This site asks a binder to satisfy several kinds of chemistry at once: a β-strand with backbone groups available for hydrogen bonding, hydrophobic side chains on the neighbouring helix and loops, and acidic residues alongside them. The target is an RNA-binding protein AU-1/Ribonuclease E/G domain-containing protein from seed plants, possibly just one domain of it.

Target sequence: MFGQGTSQEKAILDVNLEAAKQIARELRLRDIGGIIVVDFIDMTDDSNKRLIYEEMKKAVEKDRSTVGVSELSKLGLMEITRKRVMCY

Starting minibinder, 67 residues: RRVLRIRVRGRSVGVYVPESRAEADAAREGLERFRLEARRRGEDAFATPERARERVEEVRRILERVQ

Backbone model:
Amino acid sequence: MFGQGTSQEKAILDVNLEAAKQIARELRLRDIGGIIVVDFIDMTDDSNKRLIYEEMKKAVEKDRSTVGVSELSKLGLMEITRKRVMCY
Amino acid sequence: RRVLRIRVRGRSVGVYVPESRAEADAAREGLERFRLEARRRGEDAFATPERARERVEEVRRILERVQ
Repeated sequence: MFGQGTSQEKAILDVNLEAAKQIARELRLRDIGGIIVVDFIDMTDDSNKRLIYEEMKKAVEKDRSTVGVSELSKLGLMEITRKRVMCY
Repeated sequence: RRVLRIRVRGRSVGVYVPESRAEADAAREGLERFRLEARRRGEDAFATPERARERVEEVRRILERVQ
């Protein structure tokens, strides 16, 4: 428990990981392009932030478009850049 | 501009799709201010749907001010 965060932080990590999968799916299904700012539920543990980043990177791998994913900022925000597939 | 809410087990993750770099920077800045204030009040680890709605509305107000 010490140094890893609370059991509530673990539950929040699981929520954020699932959200990452759903976000990647929504970007693809809606063909959302440009800059996307993701407001994950706040976390303090840097190893958990890294896990969210890795999960998002994995989740966008199947996207046909070019997708860039930032590491979470110190305040827990992620920026994604995506080119629309359906453009000129 | 578009805002999506991703719901997982009664919690909500906001997704903002600004139309420019300026809007993106403003949205990020606003979300960071909101998060710092929530940390000061001790509310971050237990975010609720009400707090999520407040957050979305604050970002919408910021985006309206930029454009």

Every structure here is computed, and every effect reflects how a predicted interface is rated, with nothing measured.

The binder's second strand pairs with the target backbone at Val37 and Asp39. Its first strand lies against a target helix, while its first helix covers target Leu75 and Leu77 and presents arginines to target Asp39 and Asp42. All mutations are in the binder, and each candidate is built on and compared with the current lead, initially the starting design.

## Candidate 1

Leu4→Tyr is predicted to be neutral and is not kept. This first-strand residue still lies against target Arg30 and now also reaches Ile32, without evident benefit.

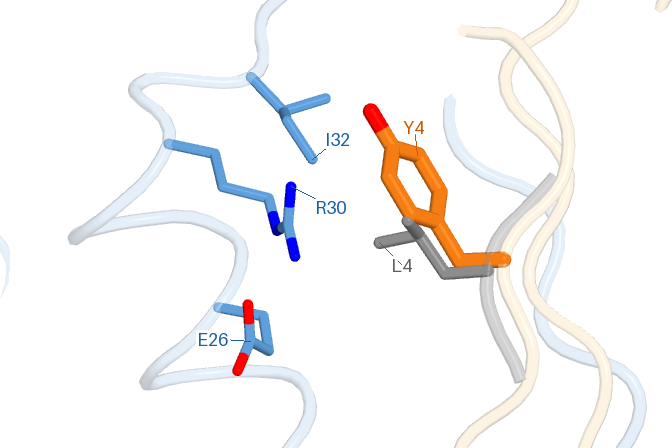
Leu4→Tyr near target Glu26, Arg30 and Ile32, with the old side chain gray, the new one orange and target residues blue. Throughout, dashed lines are the polar contacts of just the one model drawn; the text counts only contacts that most of the models share.

## Candidate 2

Val13→Lys/Arg21→Met/Glu32→Asp/Phe46→Trp ranks far lower. The binder cannot be placed reliably, so its new contacts are unknown. In the current lead, Val13 nestles among target Ala19, Phe40 and Ile41, and binder Arg21 forms a salt bridge with target Glu79. Putting a charge in that hydrophobic patch or removing the bridge could be costly, but neither change is isolated.

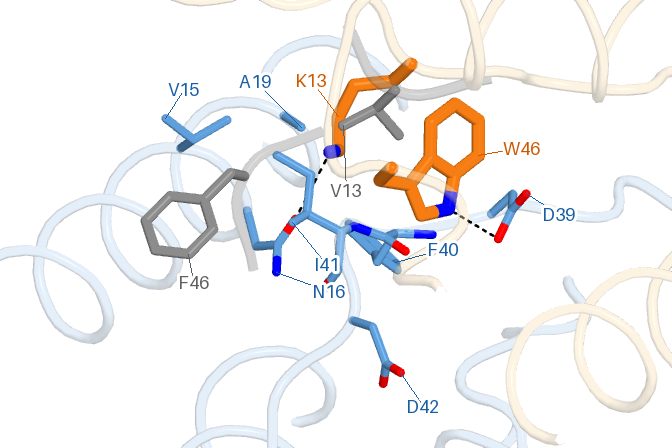
Val13→Lys and Phe46→Trp, with target Val15, Ala19, Phe40 and Ile41.

## Candidate 3

Arg2→Tyr/Ile6→Tyr/Pro18→Val/Glu32→Leu leaves the ranking about level, and the current lead stays. Val18 gains a backbone hydrogen bond to target Ile35, and Tyr2 settles against target Ile32. Meanwhile, Tyr6 trades target Ala19 and Gln22 for Glu26. Gains and losses may cancel.

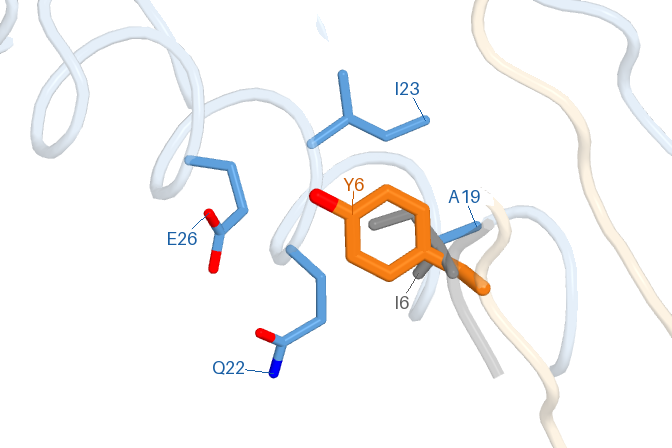
Ile6→Tyr beside target Ala19, Gln22, Ile23 and Glu26.

## Candidate 4

Val8→Ile/Tyr16→Lys/Glu32→Leu/Phe46→Ser is predicted to be strongly deleterious. Ile8 adds target Gln22 to its neighbours and Lys16 preserves the strand pairing, but loop residue 46 loses target Gln8. Elsewhere, Pro18 leaves target Ile35 and Arg28 leaves target Leu77. No single mutation can be assigned the drop.

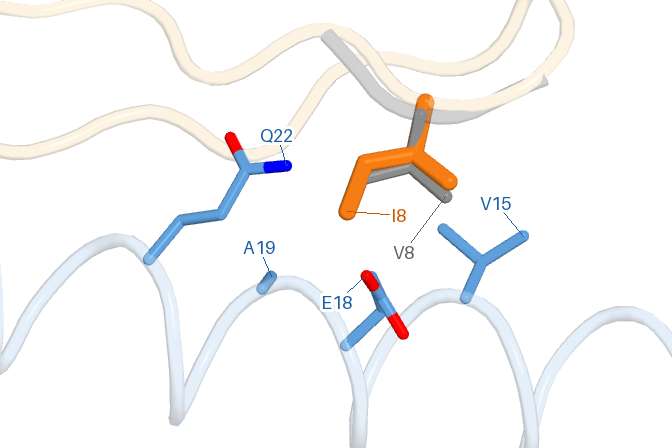
Val8→Ile beside target Val15, Glu18, Ala19 and Gln22.

## Candidate 5

With Arg9→Val/Arg11→Val/Glu32→Gln/Phe46→Asn, the design ranks lower. Val11 and Gln32 retain their predecessors' partners, Val9 has no lasting contact, and Asn46 shifts from target Gln8 to Ile41. These modest differences do not explain the decline.

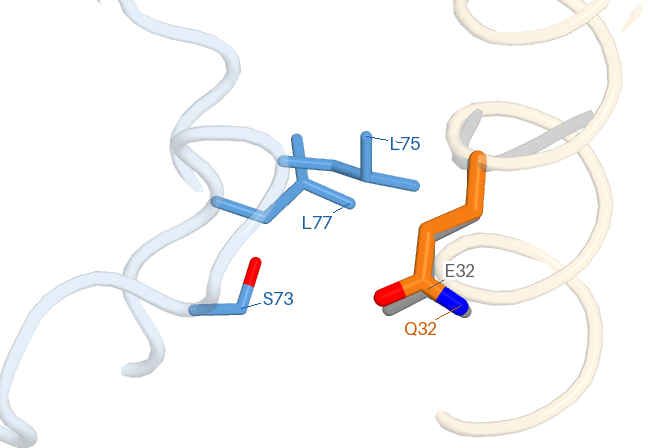
Glu32→Gln near target Ser73, Leu75 and Leu77.

## Candidate 6

The prediction for Arg9→Gln is neutral, so arginine stays. In this loop, arginine only grazes target Asp14 and Val15, whereas glutamine rests on Val15. The positive charge appears dispensable.

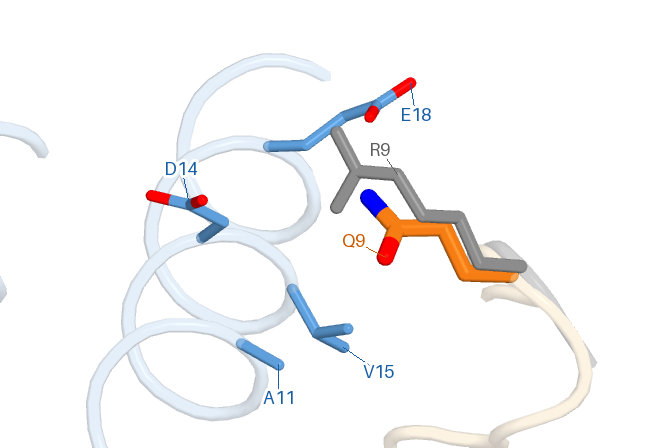
Arg9→Gln with target Ala11, Asp14, Val15 and Glu18.

## Candidate 7

Gly14→Ala is predicted to be beneficial and becomes the current lead. Both residues make the same backbone hydrogen bond from the second strand to target Asp39. Elsewhere, Phe46 gains target Ile12 and Arg35 loses a hydrogen bond to target Gly76, but both shifts also occur in the neutral candidate 1. A likelier explanation is that alanine, being less flexible than glycine, steadies the paired strand.

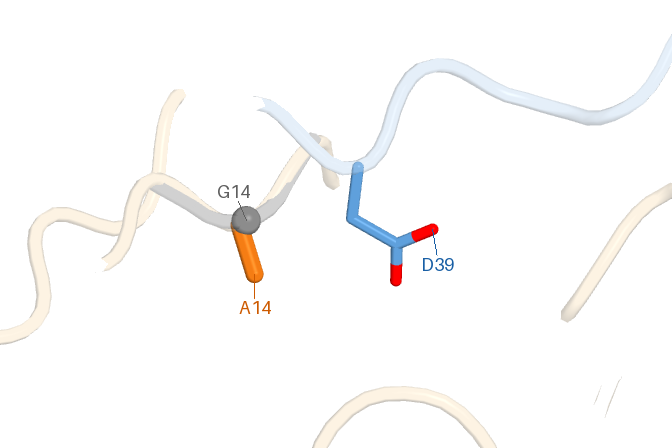
Gly14→Ala opposite target Asp39.

## Candidate 8

Pro18→Ala ranks higher and is carried forward with Ala14. Proline touches target Ile35 but has no amide hydrogen to donate. Alanine keeps that contact and adds a backbone hydrogen bond to the same residue, which plausibly helps by extending the strand pairing.

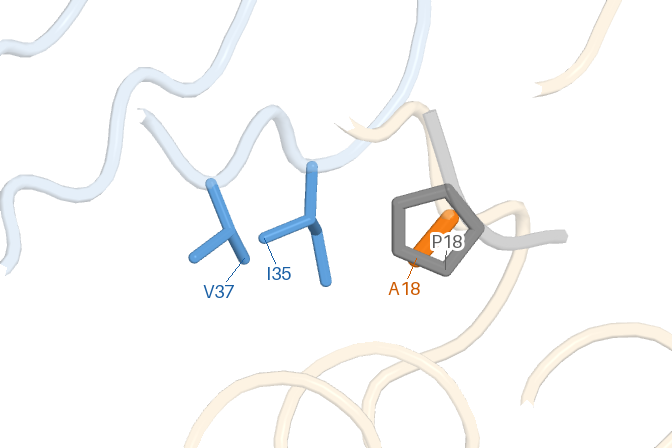
Pro18→Ala beside target Ile35 and Val37.

## Candidate 9

Leu31→Met is predicted to be deleterious. From the first helix, methionine keeps target Asp39 and Leu77 and also reaches Val37. However, binder Arg35 loses its packing against target Gly76 and Leu77, suggesting that the longer, more flexible side chain disturbs its neighbour.

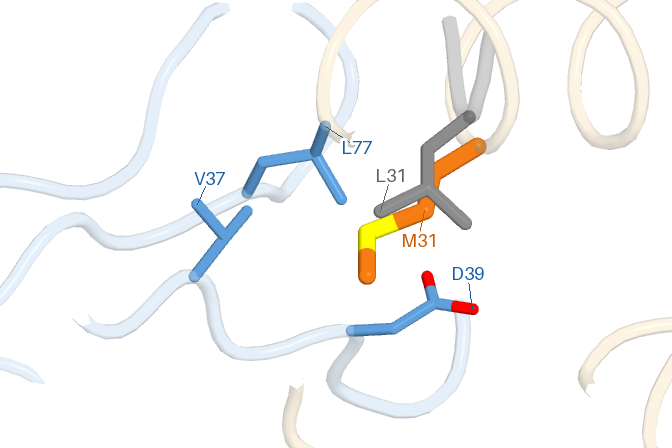
Leu31→Met among target Val37, Asp39 and Leu77.

## Candidate 10

Ala18→Asp ranks below the current lead. The backbone hydrogen bond to target Ile35 survives, but the packing against it disappears. A carboxylate is probably a poor partner for that hydrophobic side chain.

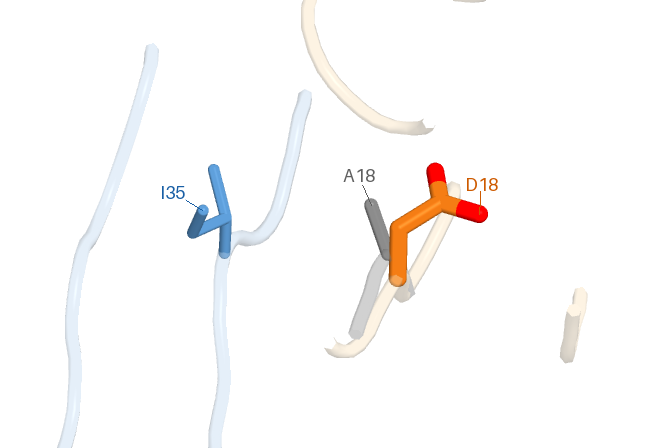
Ala18→Asp next to target Ile35.

## Candidate 11

For Arg28→Trp, the predicted effect is deleterious. Arginine in this helical position now only brushes target Leu77, while tryptophan spreads over target Val37, Ser73, Leu77, Met78 and Glu79. Binder Glu32 loses target Leu77. The ring may be too bulky, though the contacts alone do not explain the result.

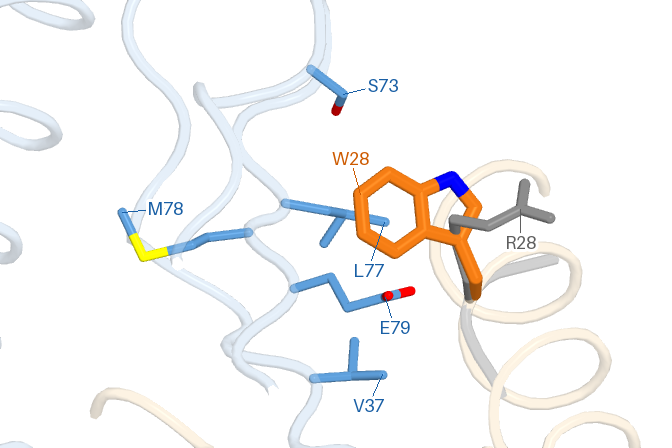
Arg28→Trp with target Val37, Ser73, Leu77, Met78 and Glu79.

## Candidate 12

Arg9→Val alone is predicted to be neutral and is not adopted. In the current lead, arginine touches target Val15, and valine gives up that contact at no apparent cost. As with glutamine, this loop position seems tolerant.

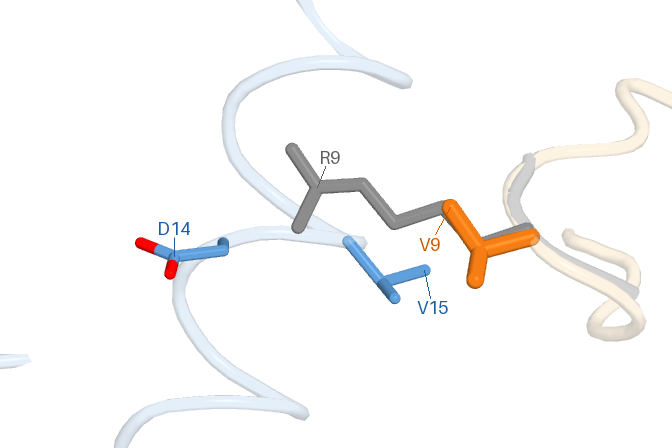
Arg9→Val near target Asp14 and Val15.

## Candidate 13

Arg1→Thr/Ile6→Tyr/Val15→Ile/Glu32→Leu ranks lower. Tyr6 again abandons target Ala19 and Gln22 for Glu26. Binder Ile15 adds target Ile36, but Ala18 and Arg21 both lose their packing against target Ile35. The larger strand residues may shift how the binder sits, although their effects cannot be separated.

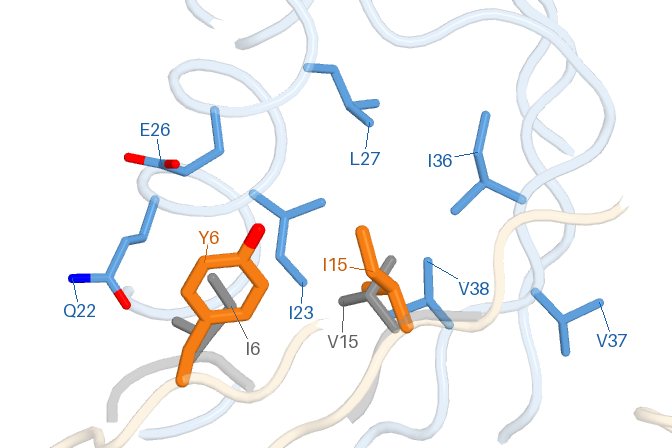
Val15→Ile and Ile6→Tyr with target Ile23, Glu26, Ile36 and Val38.

## Candidate 14

Tyr16→Glu/Arg21→His/Leu31→Phe/Asp44→Ser falls far below the current lead. Glu16 maintains the backbone pairing, but His21 lacks the salt bridge to target Glu79. Phe31, like methionine earlier, reaches target Val37 while binder Arg35 withdraws from target Gly76 and Leu77. Either disturbance could contribute.

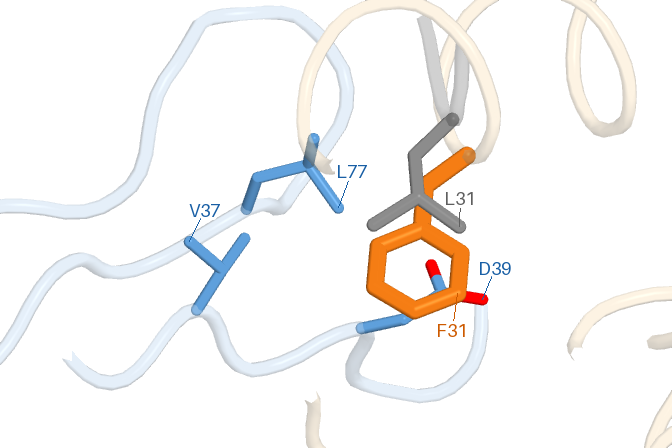
Leu31→Phe among target Val37, Asp39 and Leu77.

## Candidate 15

Leu31→Ile ranks about the same, and leucine is retained. Isoleucine meets the same target residues, Asp39 and Leu77, and binder Arg35 keeps its contacts. This fits a preference for a branched aliphatic side chain of leucine's size.

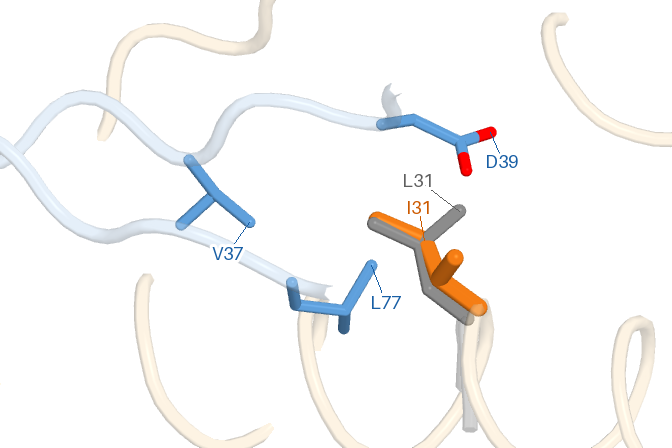
Leu31→Ile among target Val37, Asp39 and Leu77.

## Candidate 16

Val17→Phe is predicted to be neutral, leaving the current lead in place. On the second strand, the ring keeps target Ile32 and adds Ile36. There seems to be room for it, but little reward for filling that room.

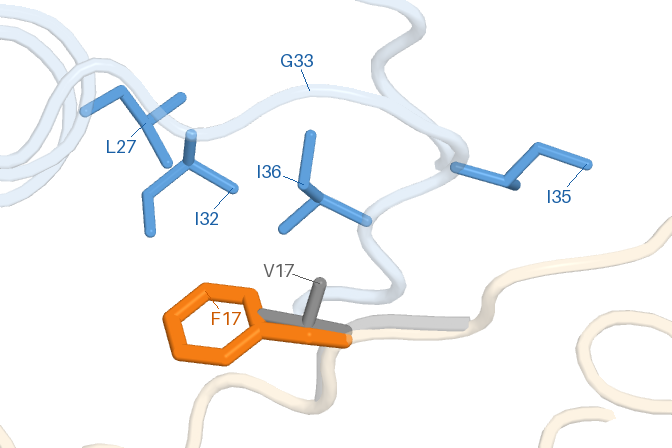
Val17→Phe near target Leu27, Ile32 and Ile36.

## Candidate 17

The prediction for Ile6→Trp/Ala18→Tyr/Ser20→Asp/Arg39→Gln is strongly deleterious. Trp6 exchanges target Ala19 for Glu26. Tyr18 keeps its backbone hydrogen bond, but its packing moves from target Ile35 to Val37. Gln39 loses the salt bridge to target Asp42, though it also removes a positive charge near target Lys49. Added bulk and the lost bridge may share responsibility.

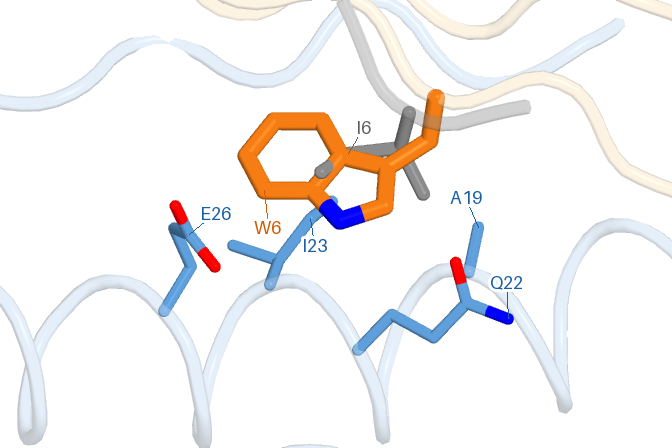
Ile6→Trp beside target Ala19, Gln22, Ile23 and Glu26.

## Candidate 18

Ala14→Val ranks lower. The backbone hydrogen bond to target Asp39 persists and some packing is gained elsewhere, but binder Arg35 loses target Leu77. With alanine ahead of both glycine and valine, a methyl group may be enough to steady the strand without crowding its surroundings.

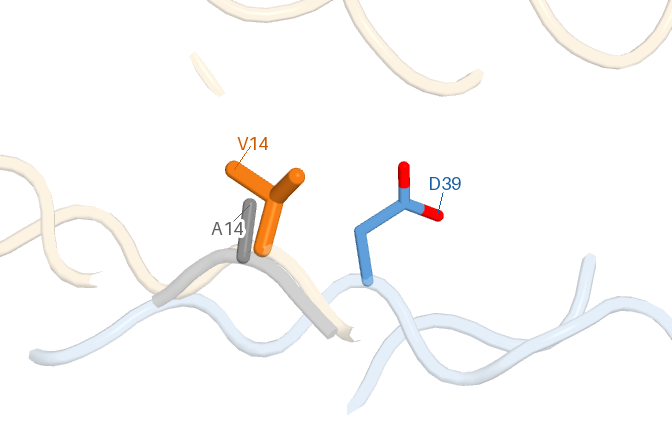
Ala14→Val opposite target Asp39.

## Candidate 19

Arg28→Leu/Glu32→Lys/Ala47→Gly/Leu63→Met is predicted to be beneficial, and all four mutations are kept. Where arginine skimmed target Leu77, Leu28 lies against both target Val37 and Leu77. Lys32 keeps target Leu75 but releases Leu77, and positions 47 and 63 have no persistent target contact before or after. Binder Val13 and Phe46 replace Arg11 against target Ile41, and Phe46 also gains target Ile12. Leucine plausibly suits its hydrophobic patch without tryptophan's bulk, but the gain belongs to the whole set.

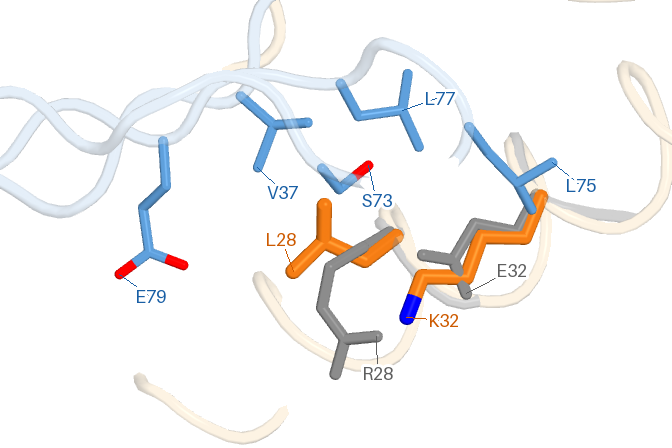
Glu32→Lys and Arg28→Leu with target Val37, Leu75 and Leu77.

## The resulting design and its lessons

Candidate 19 is the overall best and ranks far higher than the start. It carries Gly14→Ala/Pro18→Ala/Arg28→Leu/Glu32→Lys/Ala47→Gly/Leu63→Met.

Final sequence: RRVLRIRVRGRSVAVYVAESRAEADAALEGLKRFRLEARRRGEDAFGTPERARERVEEVRRIMERVQ

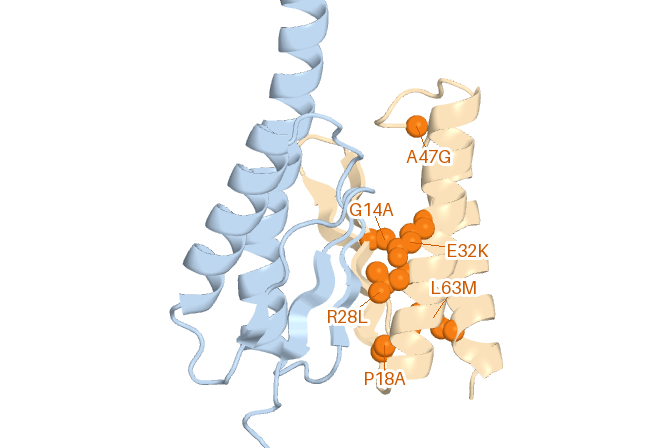
The final complex, with the target pale blue, the binder pale orange and side chains that differ from the start as orange spheres.

The predictions favor a binder strand whose positions 14, 16 and 18 pair with the backbone of target Asp39, Val37 and Ile35. The clearest evidence, from single mutations, supports alanine at both 14 and 18.

Around that strand, the favored design uses moderately sized hydrophobic residues. Binder Ile6, Val8, Val13 and Val15 cover the target helix, and Leu28 and Leu31 meet target Leu77, while the ring of Phe46 lies against target Ile12 and Ile41. Arginines answer the acids: binder Arg21 pairs with target Glu79, Arg35 and Arg55 with target Asp39, and Arg35 and Arg39 with target Asp42. Support for these salt bridges is indirect, since none of those arginines is mutated alone.

Positions 4, 9 and 17 tolerate the single mutations tried without improving. The predictions disfavor glycine or valine at 14, proline or aspartate at 18, tryptophan at 28 and methionine at 31. More tentatively, they argue against a charge at 13, large aromatics at 6 and removal of the salt bridges. On this target, a larger side chain that touches more of the surface is not enough to raise predicted binding.